Antibody Fv design against a bacterial glyoxalase

Target glyoxalase sequence: MTEKKRPSKSHVAFEAKNKKQVDAWYKAALKAGAKDNGGPGYRTEYWPGYYAAFVYDPDGHNIEVVWWDYSKVAKKRK

Starting Fv, with heavy and light chains each numbered sequentially: VH: EVKLEESGGGLVQPGGSLKLSCAASGFTYSNAFMSWVRQTPDKRLELVAATNDELGAEYYPDSVKGRFTISRDRAKNTLYLQMSSLKSEDTAMYYCTRRLVVKGDGIEYWGQGTLVTVSA VL: DIVMTQSQKFMSTSVGDRVTVTCKASQNVDNSVAWYQQKPGQSPKGLIYSATNRLSGVPDRFIGSGSGTDFTLTISNVQSGDLAEYFCQQYDYFPLTFGAGTKLELK

This is the structural model for those sequences.
């Protein structure tokens, strides 16, 4: 358990237009030699509708692409 | 050790306002799903506000939308719930929660709760 | 809104028994289901996330299973400290919704 400290930062996140872009990006990144850090899928523990994939770049930075499935989320601000 | 402590509850008349606080100690990470969940006298649980600080997102169910606002003060490590236009059906124990789930490791914290009673 | 139905409001058991608490979602929520335990006078405590994964510090005798619409929490070798109310919750859609609870009692 790492309650006192966990890696939480030092990553780059890009927003995708759809689910297919997340899937395609992940496949291409692995083919180009990136290390797997989590395949495409919903991360509902973060937020309903959060669809993302993660890799480590050659320097070990966490790189992420996310698509927001708004059909699962009513994001309303007053 | 992470602890969450709610405060700010009390007795208030319909139409009134309260601001609840949830102070966290021992917490050192910002990537948390954070929420306010209430438990009504019949023991039913209902989410009333959620945020994920890193994502810049907030959610409110229709029952409180426009009346409740979640916010935080990062310097004080404190989560807030501003409540206005309170109704009798808002009477409940209010809990703050934080969830950290990373690669199969899951930690979830709930405070002890603060009671809000809305009565004429 | 997704309704989470716990059809048993009460369940009677004895120390050492095996009990199964059920929860049905009104639509497919994949594996995005959590289980909570609440003892009298205490706040809820998380037990299970993603339908089957125990949170840190939760004993192995708490076993979550299911996907889609049908979910269970099985408690093997019930201890006296397990006599509590249990709630399921889906988090696939907002609003997050909870079951009405199942209270585990001694026979």
């Amino acid at each position: 358990m790492t309650e006192k400290k966990r890696p939480s930062k030092s990553h780059v996140a890009f927003e995708a237009k759809n689910k297919k872009q997340v899937d395609a990006w992940y496949k291409a990144a692995l083919k180009a030699g990136a290390k797997d850090n989590g395949g495409p899928g919903y991360r509902t523990e973060y937020w309903p509708g959060y669809y993302a994939a993660f890799v480590y770049d050659p320097d070990g930075h966490n790189i992420e692409v996310v698509w927001w499935d708004y059909s699962k989320v009513a994001k309303k601000r007053k | 050790e992470v602890k969450l402590e709610e405060s700010g509850g009390g007795l208030v008349q319909p139409g009134g306002s309260l601001k609840l606080s949830c102070a966290a100690s021992g917490f050192t990470y910002s990537n948390a799903f954070m929420s306010w969940v209430r438990q009504t006298p019949d023991k039913r649980l209902e989410l009333v506000a959620a945020t994920n600080d890193e994502l810049g997102a907030e959610y409110y169910p229709d029952s409180v939308k426009g009346r409740f606002t979640i916010s935080r003060d990062r310097a004080k490590n404190t989560l807030y719930l501003q409540m206005s236009s309170l109704k009798s059906e808002d009477t409940a124990m209010y809990y703050c929660t934080r969830r950290l789930v990373v690669k199969g490791d899951g930690i979830e914290y709930w405070g002890q709760g603060t009671l809000v009673t809305v009565s004429a | 809104d997704i309704v989470m139905t716990q059809s048993q409001k009460f369940m009677s058991t004895s120390v050492g028994d095996r009990v199964t608490v059920t929860c049905k979602a009104s639509q497919n929520v994949d594996n995005s289901v959590a289980w909570y335990q609440q003892k009298p006078g205490q706040s809820p405590k998380g037990l299970i996330y993603s339908a089957t994964n125990r949170l840190s510090g939760v004993p192995d005798r708490f076993i979550g299973s299911g996907s889609g619409t049908d979910f269970t929490l099985t408690i093997s070798n019930v201890q006296s400290g397990d006599l509590a109310e249990y709630f399921c919750q889906q988090y696939d859609y907002f609003p997050l919704t909870f079951g009405a609870g199942t209270k585990l009692e001694l026979k």

All structures and effects on binding described here were computational predictions, not measurements.

The first candidate combined heavy F33E, heavy Y59F and light S32G, and was expected to be a weaker binder than the starting Fv, which remained the parent sequence. In the parent, heavy F33 lay against target W47, heavy Y59 against W47 and A74, and light S32 touched and hydrogen bonded to target T44. The candidate had no reliable pose, so its contacts could not be read. Placing a carboxylate beside a tryptophan ring and removing the serine hydroxyl were both plausible costs, but neither was tested alone.

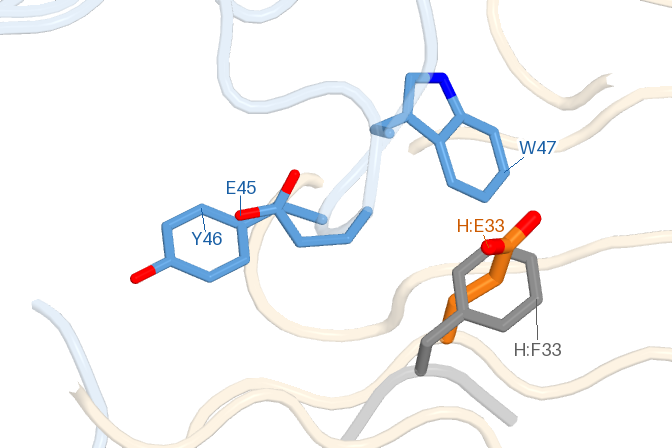
Heavy F33E beside target E45, Y46 and W47, with the old side chain in gray, the new one in orange and target residues in blue. Each close-up shows one of several predicted models, with close polar atoms joined by dashes; the discussion ignores those that don't recur across predictions.

Heavy Y29F, heavy N31V and light F94W together gave a much weaker predicted binder and were dropped. The two heavy residues, in CDR-H1, had made no steady contact with the target. Light F94, in CDR-L3, had rested against target W47, P48 and V73 while its backbone hydrogen bonded to that of K72. A larger ring might have crowded this site, although no dependable pose emerged to show it.

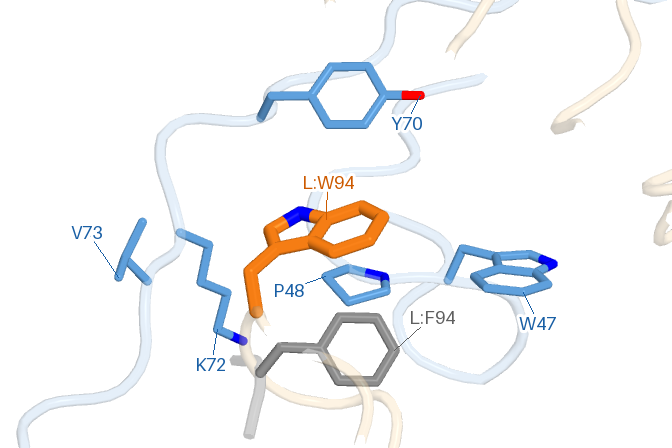
Light F94W with target W47, P48, Y70, K72 and V73.

With heavy V101A, light D30M and light S32G, the Fv was expected to bind more weakly, and the parent was kept. Heavy V101 had packed against target E45, whereas alanine only grazed E45 and Y46. Glycine at light 32 gave up the hydrogen bond and packing with T44. Light D30 had only brushed target K72, and the methionine reached Y42 instead. Elsewhere, heavy L55 gained contact with Y46 and heavy R99 with E45, while light S50 and Y91 lost hold of E45. Shortening two contacting side chains may have cost more than the new contacts returned.

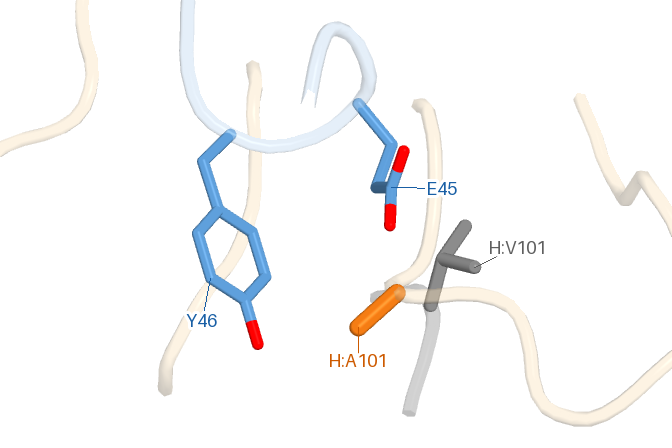
Heavy V101A near target E45 and Y46.

A much weaker binder was predicted from heavy Y29F, heavy A57T and light F94N, so none was retained. Heavy A57, in CDR-H2, had sat against target W47, and heavy Y29 had no steady partner. The edits put a branched, polar residue next to W47 and replaced the light F94 ring with a small amide. Either could have disturbed the nonpolar packing there, but the candidate could not be placed on the target with confidence.

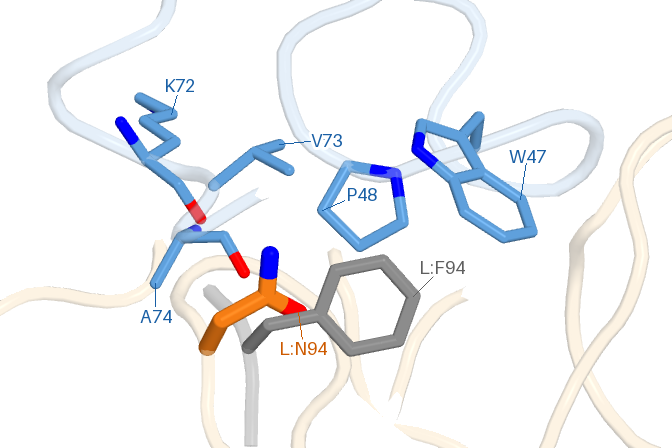
Light F94N, laid onto the parent's pose, with target W47, P48, K72, V73 and A74.

The next candidate carried heavy Y29F, heavy V102I and light F94N. It too was expected to be a much weaker binder, and was set aside without a trustworthy pose. Neither heavy Y29 nor heavy V102, in CDR-H3, had engaged the target steadily. That made the loss of light F94's packing on W47, P48 and V73 the likeliest explanation, though an indirect effect of the heavy edits remained possible.

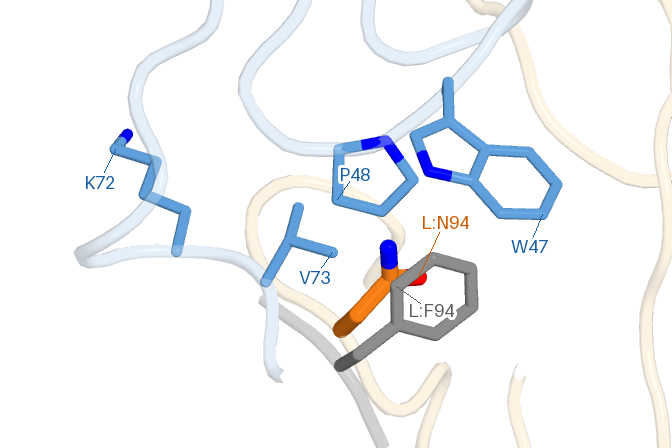
Light F94N, superimposed on the parent's pose, beside target W47, P48, K72 and V73.

Combining heavy Y29F, heavy N31V and light F94H led to a much weaker expected binder, again leaving the parent in place. The pose was uncertain. Histidine kept a flat ring at light 94 but was more polar than phenylalanine, which may have suited the W47, P48 and V73 surface poorly. Because the same heavy edits had accompanied F94W, their share could not be separated.

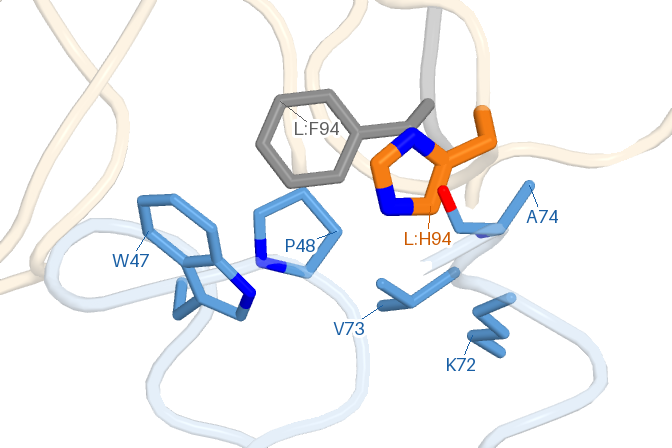
Light F94H, laid onto the parent's pose, near target W47, P48, K72, V73 and A74.

Light Y93I, made alone, was expected to weaken binding and was not kept. Isoleucine still lay against target K72, as the tyrosine had. However, the pose shifted, light S32 lost its packing on T44, and light S50 lost its hydrogen bond to E45. The broad tyrosine ring may have supported the lysine side chain in a way that positioned the rest of the light chain, which a branched aliphatic residue did not reproduce.

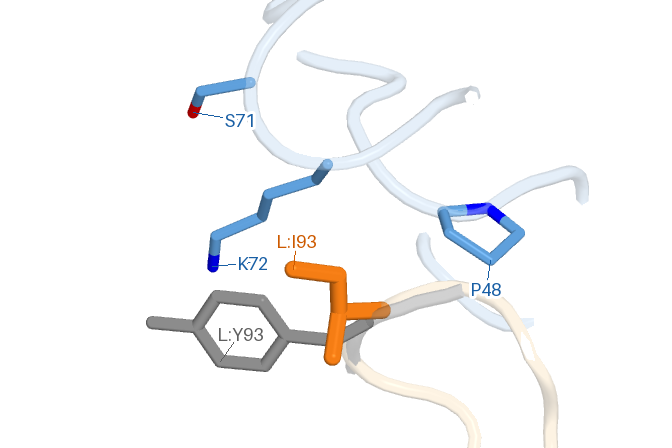
Light Y93I with target P48, S71 and K72.

For heavy Y29P, heavy L55I and light F94V, the prediction was a much weaker binder, and the edits were discarded. Heavy L55 had lain against target W47, Y50 and W68, and light F94 against W47, P48 and V73. Both replacements were hydrophobic but branched close to the backbone, so they may have lacked the shape or reach for these surfaces. Proline could also have distorted CDR-H1, even though heavy Y29 made no steady contact. No reliable pose was available to distinguish these ideas.

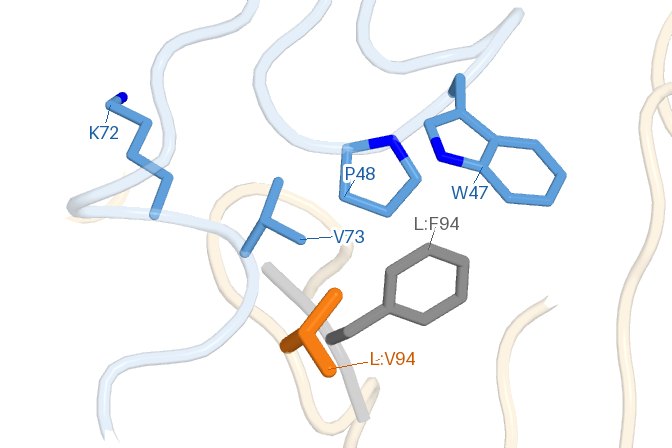
Light F94V against target W47, P48, K72 and V73.

The single edit light L55A was expected to give a stronger binder, and this candidate became the parent sequence. Neither leucine nor alanine at this CDR-L2 position touched the target steadily. The pose moved, bringing heavy R99 against target E45 and heavy V101 against Y46, while light S50 and Y91 lost their contacts with E45. Much the same exchange around E45 had occurred in the V101A candidate, so the contacts did not clearly explain the gain. An indirect effect on how the loops sat was possible.

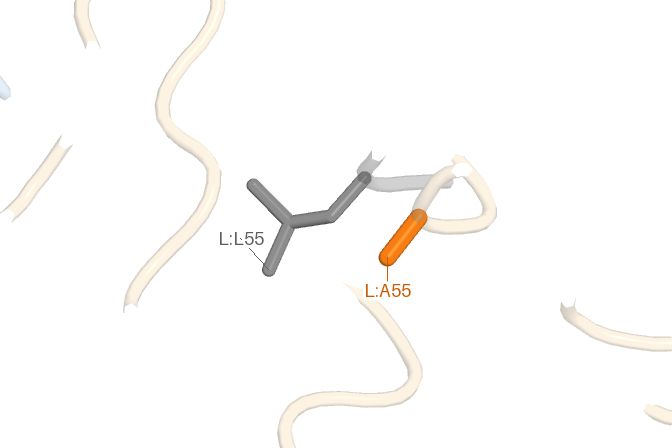
Light L55A, with no target residue close enough to be drawn.

Light F94N was then made alone on the new parent. The result was expected to be a much weaker binder and was dropped. The parent's packing on target W47, P48 and V73 and its backbone hydrogen bond to K72 gave way to an unresolved pose. This isolated the edit: asparagine at light 94 was enough to cause a large predicted loss, probably because a small polar amide could not cover that nonpolar patch.

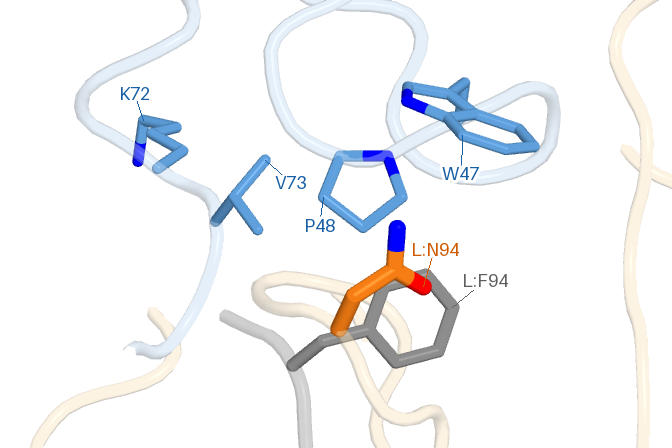
Light F94N with target W47, P48, K72 and V73.

Heavy Y59L, light D92E and light Y93W made up a candidate expected to bind much more weakly, so the parent stood. Heavy Y59 had by now rested on target W47 and V73. Light D92 had formed a salt bridge with target K72, and both it and light Y93 had packed against that lysine. The edits preserved charge or broad chemical character but changed size, which may have upset the fit at W47 and K72 together. With no credible pose, the loss could not be traced to one of them.

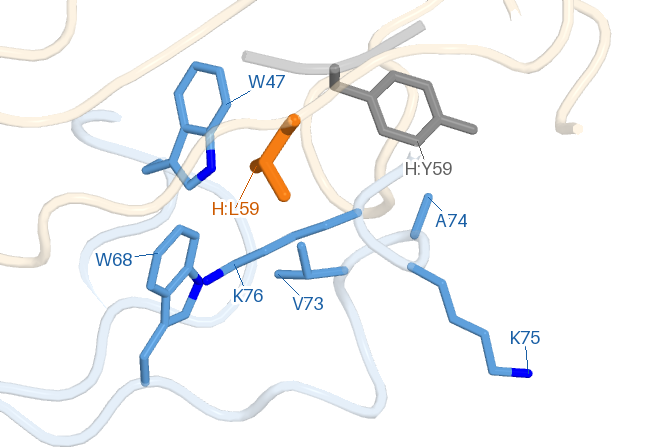
Heavy Y59L among target W47, W68, V73, A74, K75 and K76.

A candidate with heavy A57R, heavy E58W and light F94L was expected to be a stronger binder, and all three edits passed into the parent sequence. Where heavy A57 had touched only target W47, arginine extended along W47, W68 and Y70 and hydrogen bonded to Y70. Its long chain and flat guanidinium group were a reasonable match for aromatic rings. Heavy W58 only skimmed W47, as the glutamate had. Light L94 kept the packing on W47, P48 and V73 and the backbone bond to K72, and added another to A74, showing that an aromatic ring was not essential there.

The pose also shifted. Heavy N31 met target Y46, and heavy F33 gained packing on P48 and a backbone hydrogen bond with E45. Heavy R99 lost a hydrogen bond to the E45 backbone, and light S32 lost its bond to T44. No single edit could be credited with the improvement.

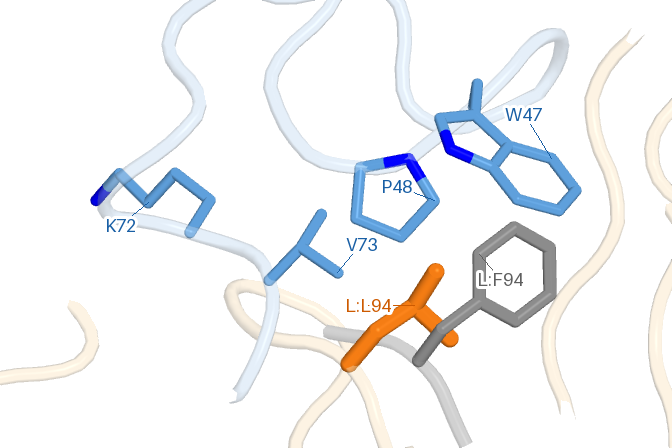
Light F94L beside target W47, P48, K72 and V73.

Heavy F33L, heavy E54D and heavy G106I yielded a stronger expected binder, which became the parent. Heavy L33 lay against target Y46 and W47, giving up the phenylalanine's contact with P48 and the backbone bond with E45. Heavy G106, in CDR-H3, had made no steady contact, but isoleucine there packed against E45, plausibly on the nonpolar part of its side chain. Heavy 54 had no steady partner before or after. As the pose adjusted, light S32 regained its hydrogen bond to T44 and light Y91 its packing on E45, while heavy L55 left Y46 and light D92 stopped packing on K72 but kept the salt bridge. Better enclosure of E45 may have helped, though the edits were only tested together.

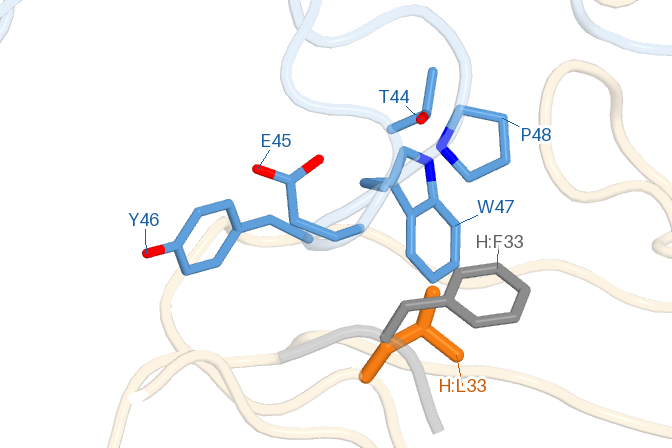
Heavy F33L with target T44, E45, Y46, W47 and P48.

Predicted binding was about unchanged by heavy D53E, heavy D105N and light T52S, and they were not carried forward. None of these positions contacted the target steadily in either form, consistent with tolerance of conservative edits there. Light Y91 lost its packing on target E45 without an evident penalty.

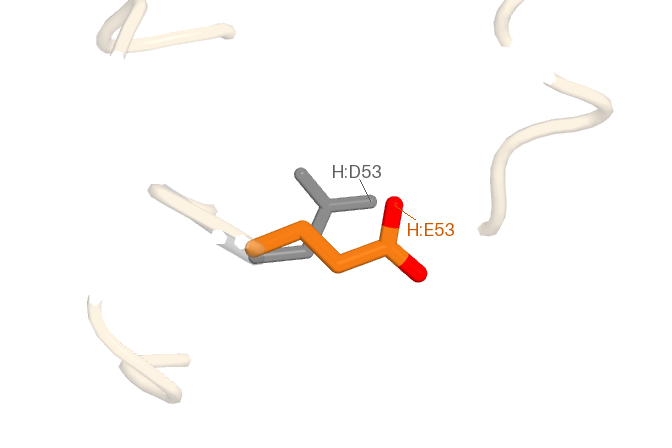
Heavy D53E, with no target residue near enough to be shown.

With heavy R57T, heavy W58T and light L94N, a much weaker binder was expected, and the parent was retained. Heavy T57 still touched target W47 and W68 but lost the hydrogen bond to Y70, and heavy 58 remained marginal at W47. Light N94 preserved the backbone bonds to K72 and A74 and the packing on P48 and V73, yet no longer lay against W47. In line with F94N alone, this suggested that the backbone bonds could not make up for the missing hydrophobic side chain, although the heavy edits may have contributed.

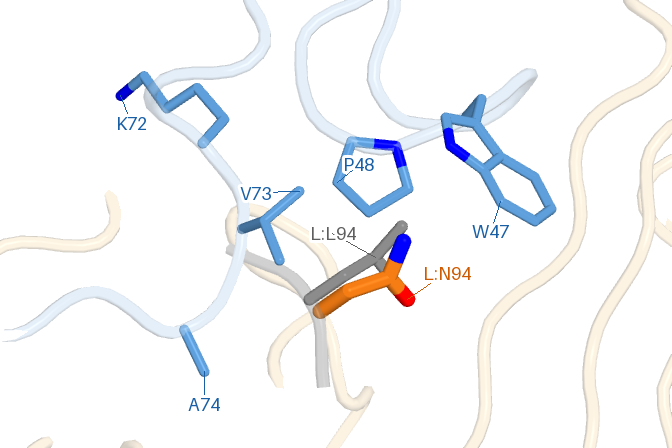
Light L94N near target W47, P48, K72, V73 and A74.

The best design overall carried heavy F33L, E54D, A57R, E58W and G106I with light L55A and F94L. It had a confidently modelled interface and was expected to be a much stronger binder than the starting Fv.

Final sequence: VH: EVKLEESGGGLVQPGGSLKLSCAASGFTYSNALMSWVRQTPDKRLELVAATNDDLGRWYYPDSVKGRFTISRDRAKNTLYLQMSSLKSEDTAMYYCTRRLVVKGDIIEYWGQGTLVTVSA VL: DIVMTQSQKFMSTSVGDRVTVTCKASQNVDNSVAWYQQKPGQSPKGLIYSATNRASGVPDRFIGSGSGTDFTLTISNVQSGDLAEYFCQQYDYLPLTFGAGTKLELK

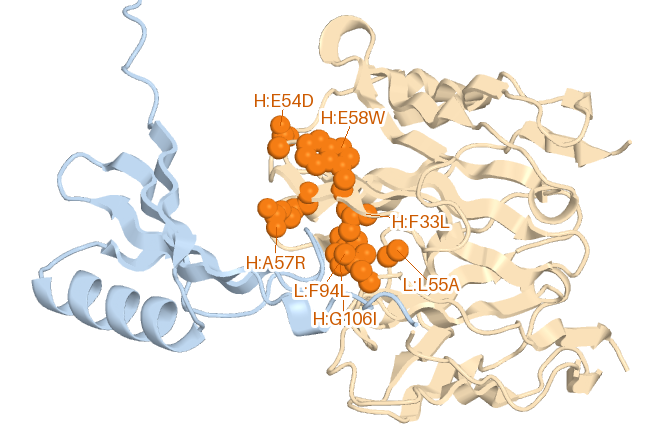
The final complex, with the target in pale blue, the binder in pale orange and side chains that differ from the start as orange spheres.

The predictions favored a binder that surrounded target W47 with largely nonpolar surface, supplied by heavy L33, A50, N52, R57 and Y59 and light L94. Light 94 was the best-supported requirement: leucine or phenylalanine fitted against W47, P48 and V73, with the backbone bonded to the target's K72 and, for leucine, A74. On the heavy side, the favored design had leucine at 55 against target Y50 and W68, a long arginine at 57 reaching Y70, and N52 hydrogen bonded to the Y46 backbone. Heavy N31, L33 and V101 covered Y46, and the hydrophobic heavy V101 and I106 lay on E45. The light chain offered a serine at 32 to bond with T44, tyrosine at 91 over T44 and E45, and aspartate at 92 with tyrosine at 93 for K72. Alanine at light 55 was favored despite making no steady contact.

The clearest edits to avoid, by these predictions, were asparagine at light 94 and isoleucine at light 93, each unfavorable alone. Tryptophan, histidine or valine at light 94, glycine at light 32, glutamate at heavy 33, threonine at heavy 57 and replacements of heavy L55, Y59 or V101 or light D92 appeared only in weaker predicted binders, but always alongside other edits, so the case against each was less certain.